Side-chain recognition in a minibinder designed against adenylate kinase

The target was a bacterial adenylate kinase, with the sequence: MKNIIILFGPPGIGKGTIGKILAERLKMPLISTGDLLRDNVKRSTPIGNKAEEFMRKGELVPDSIVFEALSERVKQDDASRGFIMDGFPRNLSQAEMFDRVIDEDSNIVLLNLIAQDSVLIERLSLRRICKNCGAIYHLKNIPPKKNGVCDICGGELIQREDDKPEVISRRLEVFRNETSPLVNYYQGKHRVYTICVEDNLDNIVNRIEGLKLWE

The starting minibinder had the sequence: MKTLEELARLLANAENLSAEEFVELLRELAEEYNESGDEEAEELFNRYWDAMMYVFYGYGDDSSFFFFRF

Structure prediction before any mutation:
Amino acid sequence: MKNIIILFGPPGIGKGTIGKILAERLKMPLISTGDLLRDNVKRSTPIGNKAEEFMRKGELVPDSIVFEALSERVKQDDASRGFIMDGFPRNLSQAEMFDRVIDEDSNIVLLNLIAQDSVLIERLSLRRICKNCGAIYHLKNIPPKKNGVCDICGGELIQREDDKPEVISRRLEVFRNETSPLVNYYQGKHRVYTICVEDNLDNIVNRIEGLKLWE
Amino acid sequence: MKTLEELARLLANAENLSAEEFVELLRELAEEYNESGDEEAEELFNRYWDAMMYVFYGYGDDSSFFFFRF
Repeated sequence: MKNIIILFGPPGIGKGTIGKILAERLKMPLISTGDLLRDNVKRSTPIGNKAEEFMRKGELVPDSIVFEALSERVKQDDASRGFIMDGFPRNLSQAEMFDRVIDEDSNIVLLNLIAQDSVLIERLSLRRICKNCGAIYHLKNIPPKKNGVCDICGGELIQREDDKPEVISRRLEVFRNETSPLVNYYQGKHRVYTICVEDNLDNIVNRIEGLKLWE
Repeated sequence: MKTLEELARLLANAENLSAEEFVELLRELAEEYNESGDEEAEELFNRYWDAMMYVFYGYGDDSSFFFFRF
């Protein structure tokens, strides 16, 4: 029987950071669809070559290819007791496919991470990236020493177009329309915890660890 | 084939690359890494991968650690 944690949350919520800490504390692998595809493309596997064909056209990689990669990954020894899932499923069709990959007697817990839109907009809109070396700053939490200038190389700090508030608002609307039905799907079948992440990271992780994740 | 220095310079303007150009660059970097184990090629591969995921597939949250207070 496997213990599976699914991380859900909108852009800017911090799934990756929370997932990494949970993986370390729970001694479970964090599996992300981006990393699966990246590794397969990097190694030129048959799955990676199939995914590359769609990537060349700027198209979404079909769910069947992602599902094939995931099916192979969850059979590895380090995932035998369970894993933390990030990036899949993201819609109902994917959730039904995911159910076919896992054993019928698996324990699934969905962590539904939430925050106010204003918090998410602030998080994303205050990010800056050095145009030259790629160093990342946050104007409030990790500001540069000199405004607009990278501490490492002296290069120009820029804001990505995707991080502008009006674009972020649209990304949040897309998220709500496409992924909110997943919470309802899992509430009918498995344990769902809704967790506000407007807090210090340690408090968030301690709260998650205090939940009754398994039975 | 472009040098690793040229590939690093192109990354600064990654938002102007087409999907096909991204994949071609990813393949060049993957081939270099697979043939020689060059760590710089792997690092550039990962940076180009992240840029492509951002530009074409939505935002990844790889840099989310600075969204939290410690």

All structures and binding outcomes here were predicted by computer, not measured.

The first design, p.Tyr59Ala + p.Arg69Phe, ranked about the same as the starting binder, which was retained. Neither loop position engaged the target firmly before or after substitution. The binder shifted and its Phe65 and Phe66 lost contacts, apparently at little cost.

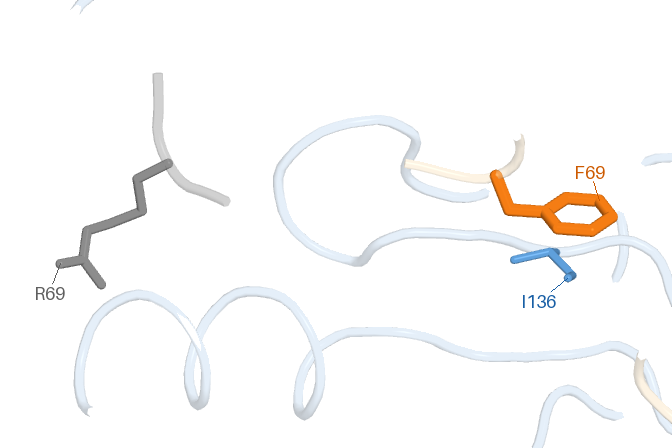
The p.Arg69Phe site with target Ile136, the old binder laid onto the new pose; the old side chain is gray, the new one orange and target residues blue. Here and below, any dashes link polar atoms that lie close in one sampled model; the text counts only contacts that most of the models share.

With p.Glu20Tyr + p.Leu26Phe in helix 2, the binder ranked worse. Tyr20 kept the backbone hydrogen bond to target Arg56 and added packing against it, while position 26 stayed off the interface. The contacts did not explain the decline, and the pair was dropped.

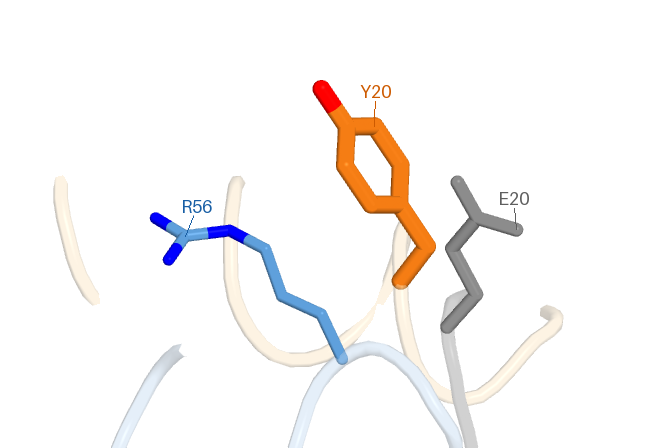
The p.Glu20Tyr site beside target Arg56.

Combining p.Arg47Lys + p.Tyr54Trp + p.Phe56Tyr + p.Phe68Leu left the ranking essentially unchanged. In a shifted pose, Lys47 of helix 3 lay against target Ile142, whereas arginine had hydrogen-bonded to the backbone of target Cys133. Position 54 moved from target Arg160 to Arg127 and Ile136, and position 56 remained unengaged. In the binder's tail, Leu68 gave up the phenylalanine's seat on target Gly14, Thr17, Ile18, Leu201 and Ile204. Gains and losses may have cancelled, and the starting binder was kept.

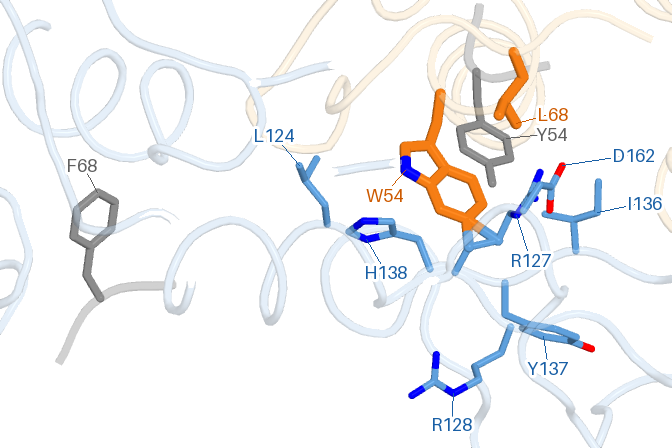
The p.Phe68Leu and p.Tyr54Trp sites with target residues including Arg127 and Ile136, the old binder laid onto the new pose.

The design p.Glu20Ile + p.Glu42Arg + p.Ser63Pro + p.Phe65Leu ranked far worse and was discarded. It could not be placed reliably on the target, so only the old contacts offered clues. Glu42 of helix 3 had formed a salt bridge with target Lys42, which arginine might repel. In the tail, Ser63 and Phe65 had rested on target Ile136 and Ile142, while binder Glu20 had bonded to target Arg56 through the backbone. No single substitution could be blamed.

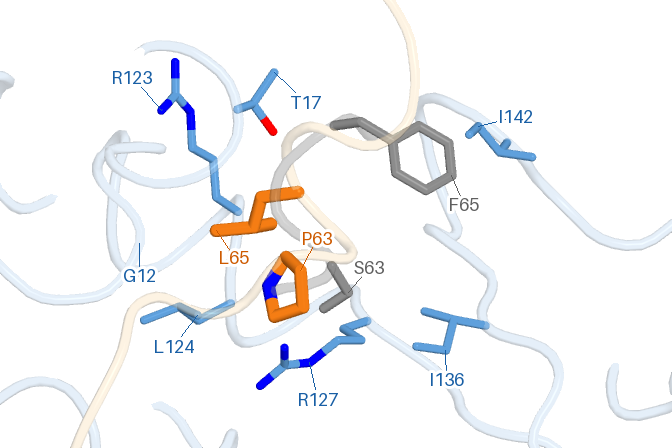
The p.Phe65Leu and p.Ser63Pro sites with target Thr17, Ile136 and Ile142, the variant laid onto the earlier pose.

Next, p.Asn46Asp + p.Gly60Glu ranked better and became the best design so far. In helix 3, Asn46 had hydrogen-bonded to target Lys42; aspartate formed salt bridges with both that lysine and target Arg38. In the following loop, Glu60 reached target Arg127, Arg160 and Arg171, where glycine had made no lasting contact. Placing carboxylates beside basic clusters probably helped, despite Glu60's closeness to target Asp162, but the two contributions were not separated.

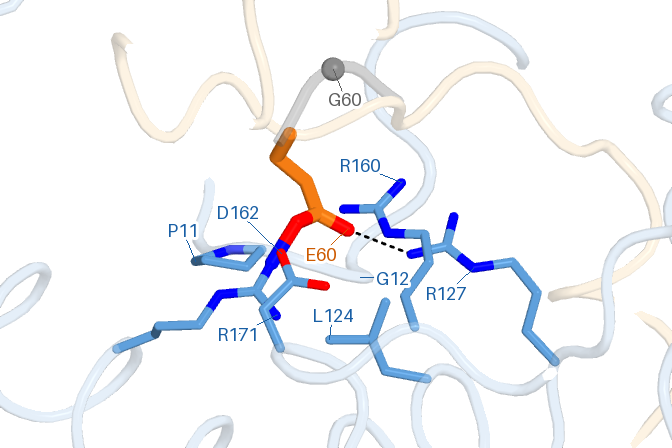
The p.Gly60Glu site among target Arg127, Arg160, Asp162 and Arg171.

Against this new best, p.Ala12Asp + p.Phe67Leu ranked level and was not adopted. Asp12 of helix 1 only grazed target Lys131, on which alanine had rested. Leu67 kept the tail's packing against target Gly12 and Arg123 but no longer covered Leu124 or Arg127, suggesting that the full aromatic ring was dispensable.

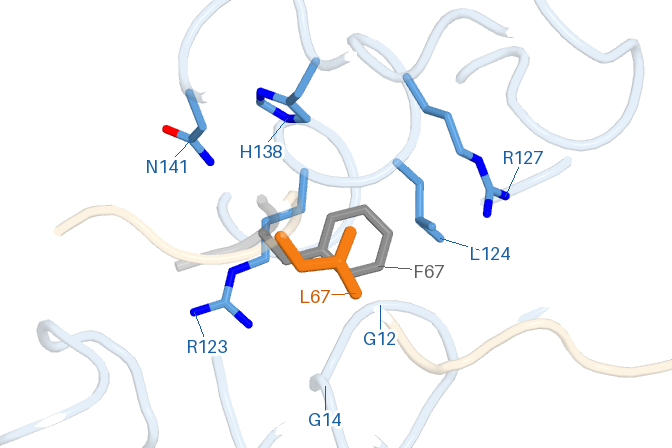
The p.Phe67Leu site with target Gly12, Arg123, Leu124 and Arg127.

The set p.Glu24Asp + p.Asp46Gln + p.Tyr54Gln + p.Phe68Leu ranked worse and was rejected. The pose shifted, although Asp24 preserved a salt bridge to target Arg56 and Gln54 still engaged target Arg160 and Asp162. Neutral Gln46 offered hydrogen bonding and packing to target Arg38 in place of the aspartate's salt bridges, and Leu68 largely withdrew. Because Leu68 had been tolerated earlier, the lost charge at position 46 was a plausible, unproven cause.

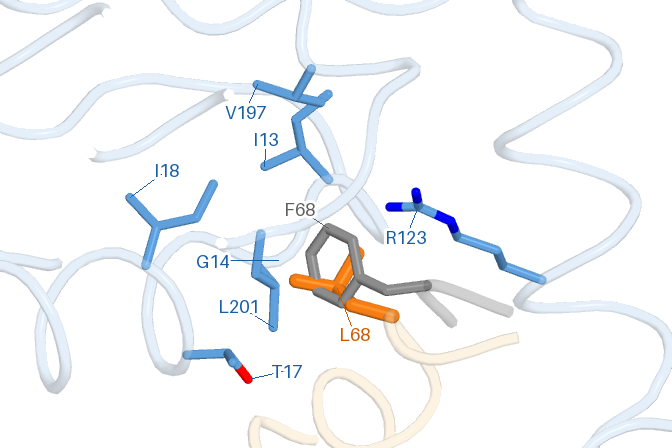
The p.Phe68Leu site with target Gly14, Thr17, Ile18 and Leu201.

Introducing p.Ala19Asn + p.Glu42Trp made the binder rank far worse, so neither was kept. Asn19 settled against target Gly58, which alanine had merely brushed. Trp42 still lay against target Lys42 but could not pair with its charge, and binder Tyr33 lost contact with the same lysine. As with Arg42, a large decline accompanied removal of this acid, though again alongside another change.

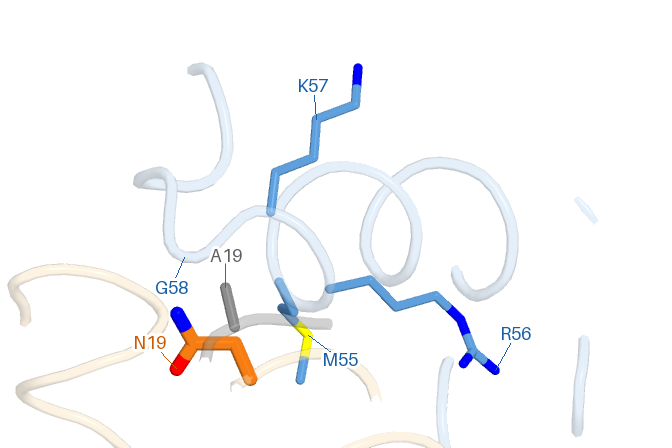
The p.Ala19Asn site beside target Met55, Arg56, Lys57 and Gly58.

The combination p.Ala12Arg + p.Val23Met + p.Trp49Phe + p.Tyr57Phe ranked better, and all four were carried forward in the best design so far. Position 12 moved from target Lys131 to Cys153, while Met23 kept valine's target partners, Glu52, Met55 and Arg56. In helix 3, Phe49 occupied tryptophan's largely nonpolar patch of target Leu37, Arg38, Val41 and Met55. Phe57 lost tyrosine's hydrogen bond to the backbone of target Glu59 but added packing on target Met55. Plain hydrocarbon rings may have fitted better around this methionine, although no substitution was tested alone.

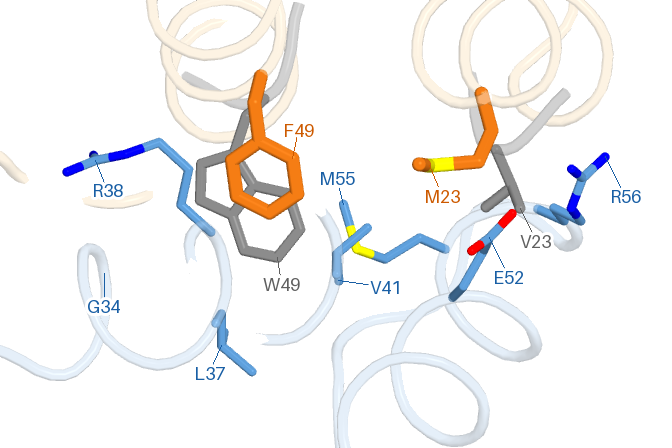
The p.Trp49Phe and p.Val23Met sites with target Leu37, Arg38, Val41, Glu52 and Met55.

Adding p.Met52Phe + p.Asp62Glu made no appreciable difference to the ranking, and the pair was set aside. Phe52 in helix 3 met target Met55 as methionine had, so either hydrophobic side chain seemed adequate. Loop residue 62 lost only a glancing approach to target Gly16 and Thr17.

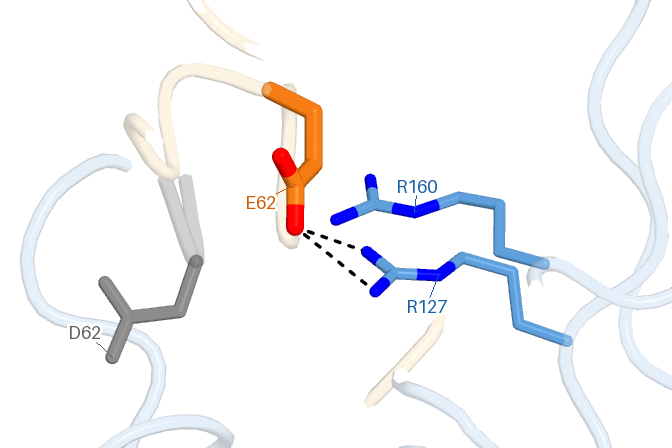
The p.Asp62Glu site with target Arg127 and Arg160, the old binder laid onto the new pose.

The design p.Phe67His + p.Arg69Asp ranked on a par with the best design so far and did not replace it. Phe67 had lain against target Gly12, Arg123 and His138, and Arg69 had skimmed target Asn200; neither replacement held a steady contact. Binder Asp62 meanwhile gained hydrogen bonds to the backbone of target Lys15 and Gly16, which may have compensated.

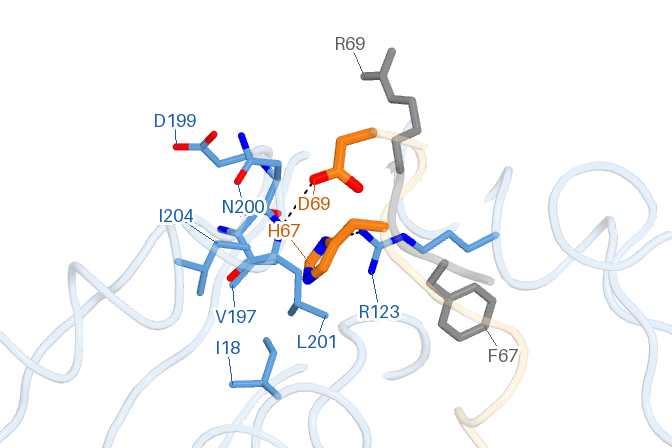
The p.Phe67His and p.Arg69Asp sites with target Arg123, Asn200 and Leu201, the old binder laid onto the new pose.

With p.Phe66Leu + p.Phe68Val, the ranking hardly moved, and neither was retained. Phe66 had covered target Ile136, His138 and Ile142, and Phe68 the patch around target Ile18 and Leu201. Their smaller replacements made only faint contact with target Asn141 and Ile142, respectively. The tail's extensive packing therefore appeared to contribute little to predicted binding.

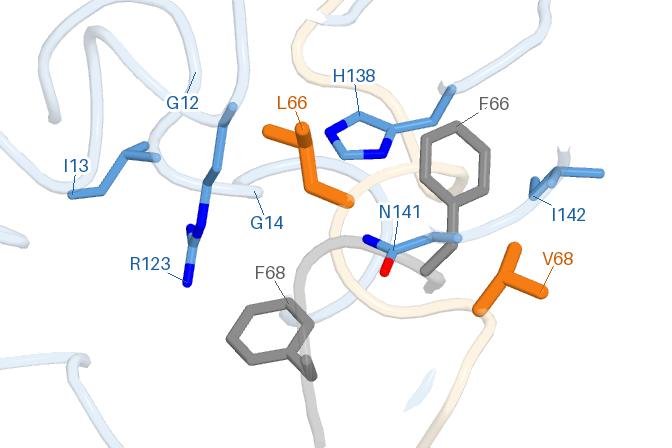
The p.Phe68Val and p.Phe66Leu sites with target His138, Asn141 and Ile142, the old binder laid onto the new pose.

A design carrying p.Ala14Leu + p.Phe22His + p.Arg27Tyr + p.Glu60Val ranked far worse and was dropped. In helix 2, Tyr27 lost arginine's salt bridge to target Glu52 and its hydrogen bond to the backbone of target Val41. Val60 could not maintain the salt bridges to target Arg127 and Arg171. Leu14 and His22 had no steady target partner, though a polar residue at 22 might have disturbed the binder's own fold. Any of these changes could have contributed.

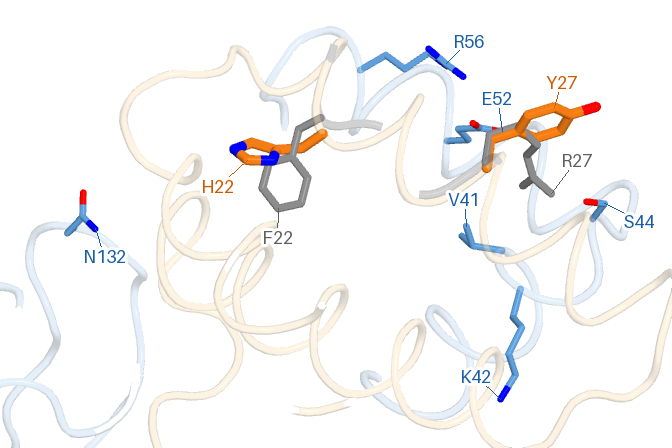
The p.Arg27Tyr and p.Phe22His sites with target Val41, Glu52 and Arg56.

The substitutions p.Met23Val + p.Val55Asn + p.Glu60Gly + p.Arg69Lys together ranked about the same and were not taken forward. Val23 touched the same target residues as methionine, and positions 55 and 69 were marginal to the interface. Gly60 gave up the bridges to target Arg127 and Arg171 without an evident penalty. This suggested that neither Met23 nor Glu60 was essential, and that Asp46 may have mattered more than Glu60 when they entered together.

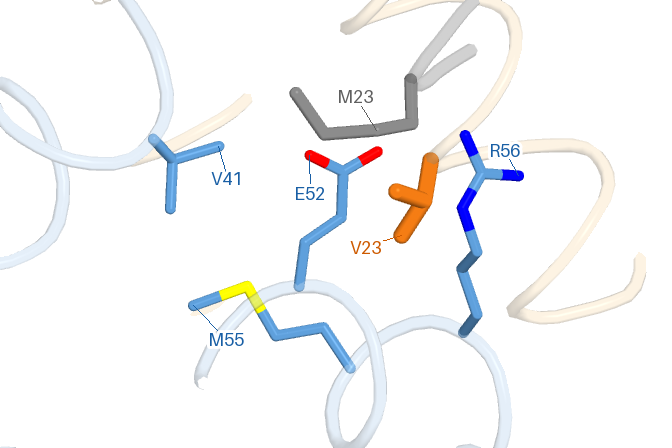
The p.Met23Val site with target Val41, Glu52, Met55 and Arg56.

The pair p.Arg12Ala + p.Asp62Glu ranked neither better nor worse, leaving the best design so far in place. Ala12 lost the packing on target Cys153 and scarcely reached target Asn132, while Glu62 stayed at the fringe of target Gly16 and Thr17. With both Arg12 and Met23 apparently replaceable, Phe49 and Phe57 became the likelier sources of the gain from that earlier set.

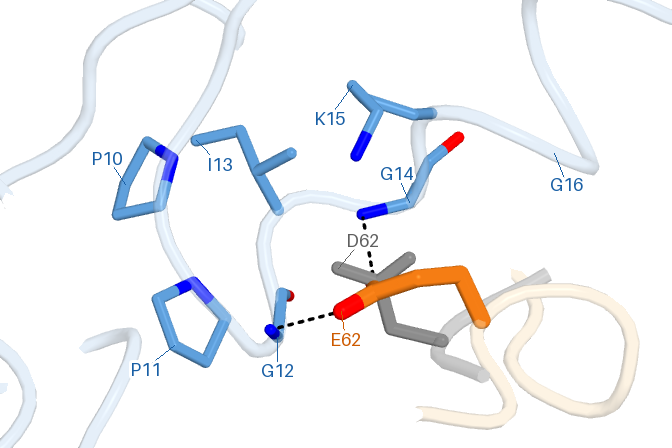
The p.Asp62Glu site beside the target segment from Pro10 to Gly16.

With p.Asn34Gln + p.Asp62Tyr, the design ranked worse and was rejected. Gln34 of helix 2 preserved the hydrogen bond to the backbone of target Lys42. Tyr62 packed against target Gly34 and hydrogen-bonded to its backbone, while binder Phe67 lost a backbone hydrogen bond to target Arg123. Since glutamate had been tolerated at 62, the bulky ring may have strained the loop, but the contacts gave no clear explanation.

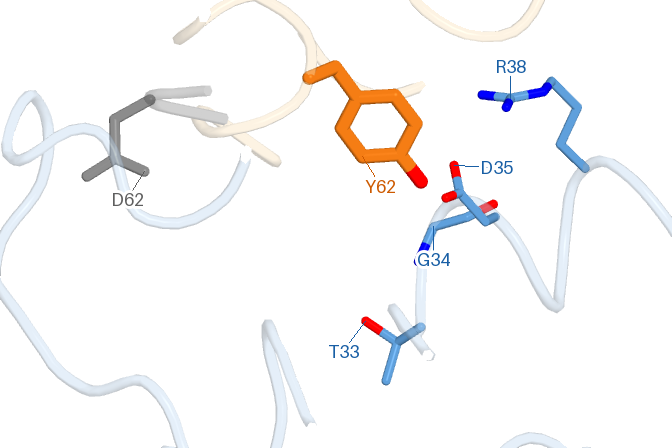
The p.Asp62Tyr site with target Thr33, Gly34, Asp35 and Arg38, the old binder laid onto the new pose.

The design p.Ala30Trp + p.Tyr59Gln ranked far worse and was not kept. Trp30 in helix 2 retained alanine's packing on target Lys42 and added a hydrogen bond to its backbone, but binder Tyr33 lost that lysine and binder Met23 lost target Met55. In the loop, Gln59 exchanged packing on target Leu37 for a hydrogen bond to target Thr33. Alanine had been tolerated at 59 in the starting binder, so crowding by tryptophan seemed the likelier cause.

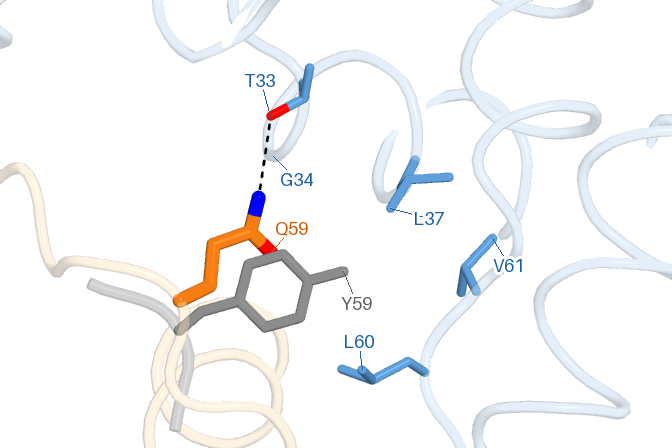
The p.Tyr59Gln site with target Thr33, Gly34 and Leu37.

The best design overall carried p.Ala12Arg + p.Val23Met + p.Asn46Asp + p.Trp49Phe + p.Tyr57Phe + p.Gly60Glu. It ranked far better than the starting binder, and its interface was predicted with confidence.

Its sequence was: MKTLEELARLLRNAENLSAEEFMELLRELAEEYNESGDEEAEELFDRYFDAMMYVFFGYEDDSSFFFFRF

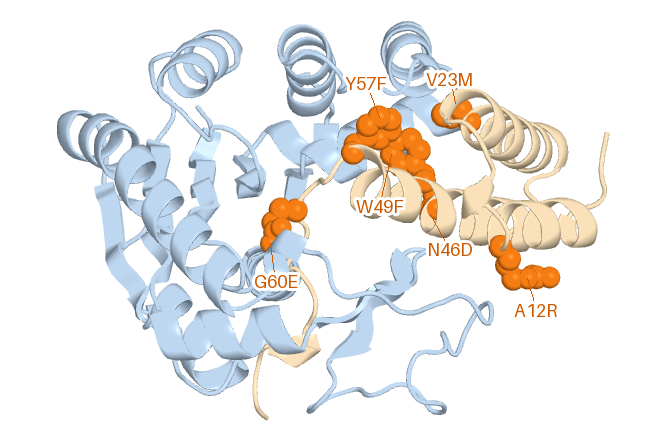
The whole final complex, with the target pale blue, the binder pale orange and side chains that differ from the start as orange spheres.

The predictions favored a binder whose helices 2 and 3 brought acids to the target's Arg38 and Lys42 and hydrophobic side chains to the neighboring surface of Leu37, Val41 and Met55. Binder Glu42, Asp46 and Asp50 supplied the charge, while Phe45, Phe49 and Phe57 supplied aromatic packing, supported by valine or methionine at 23 and methionine or phenylalanine at 52. Binder Arg27 complemented target Glu52. Binder Glu60 suited the target's arginine cluster but appeared optional, as did Arg12 and the individual tail rings at 66 to 68.

The predictions disfavored designs that removed the acid at binder position 42 or 46, replaced Arg27 together with Phe22, or put bulky rings at 30, at 62, or at 20 and 26 together. These cautions remained inferences, because every design changed several residues. Extra contacts alone did not ensure stronger predicted binding; the favored pattern was matched charge beside well-fitted nonpolar packing, with a small residue at binder position 30 leaving room around target Lys42.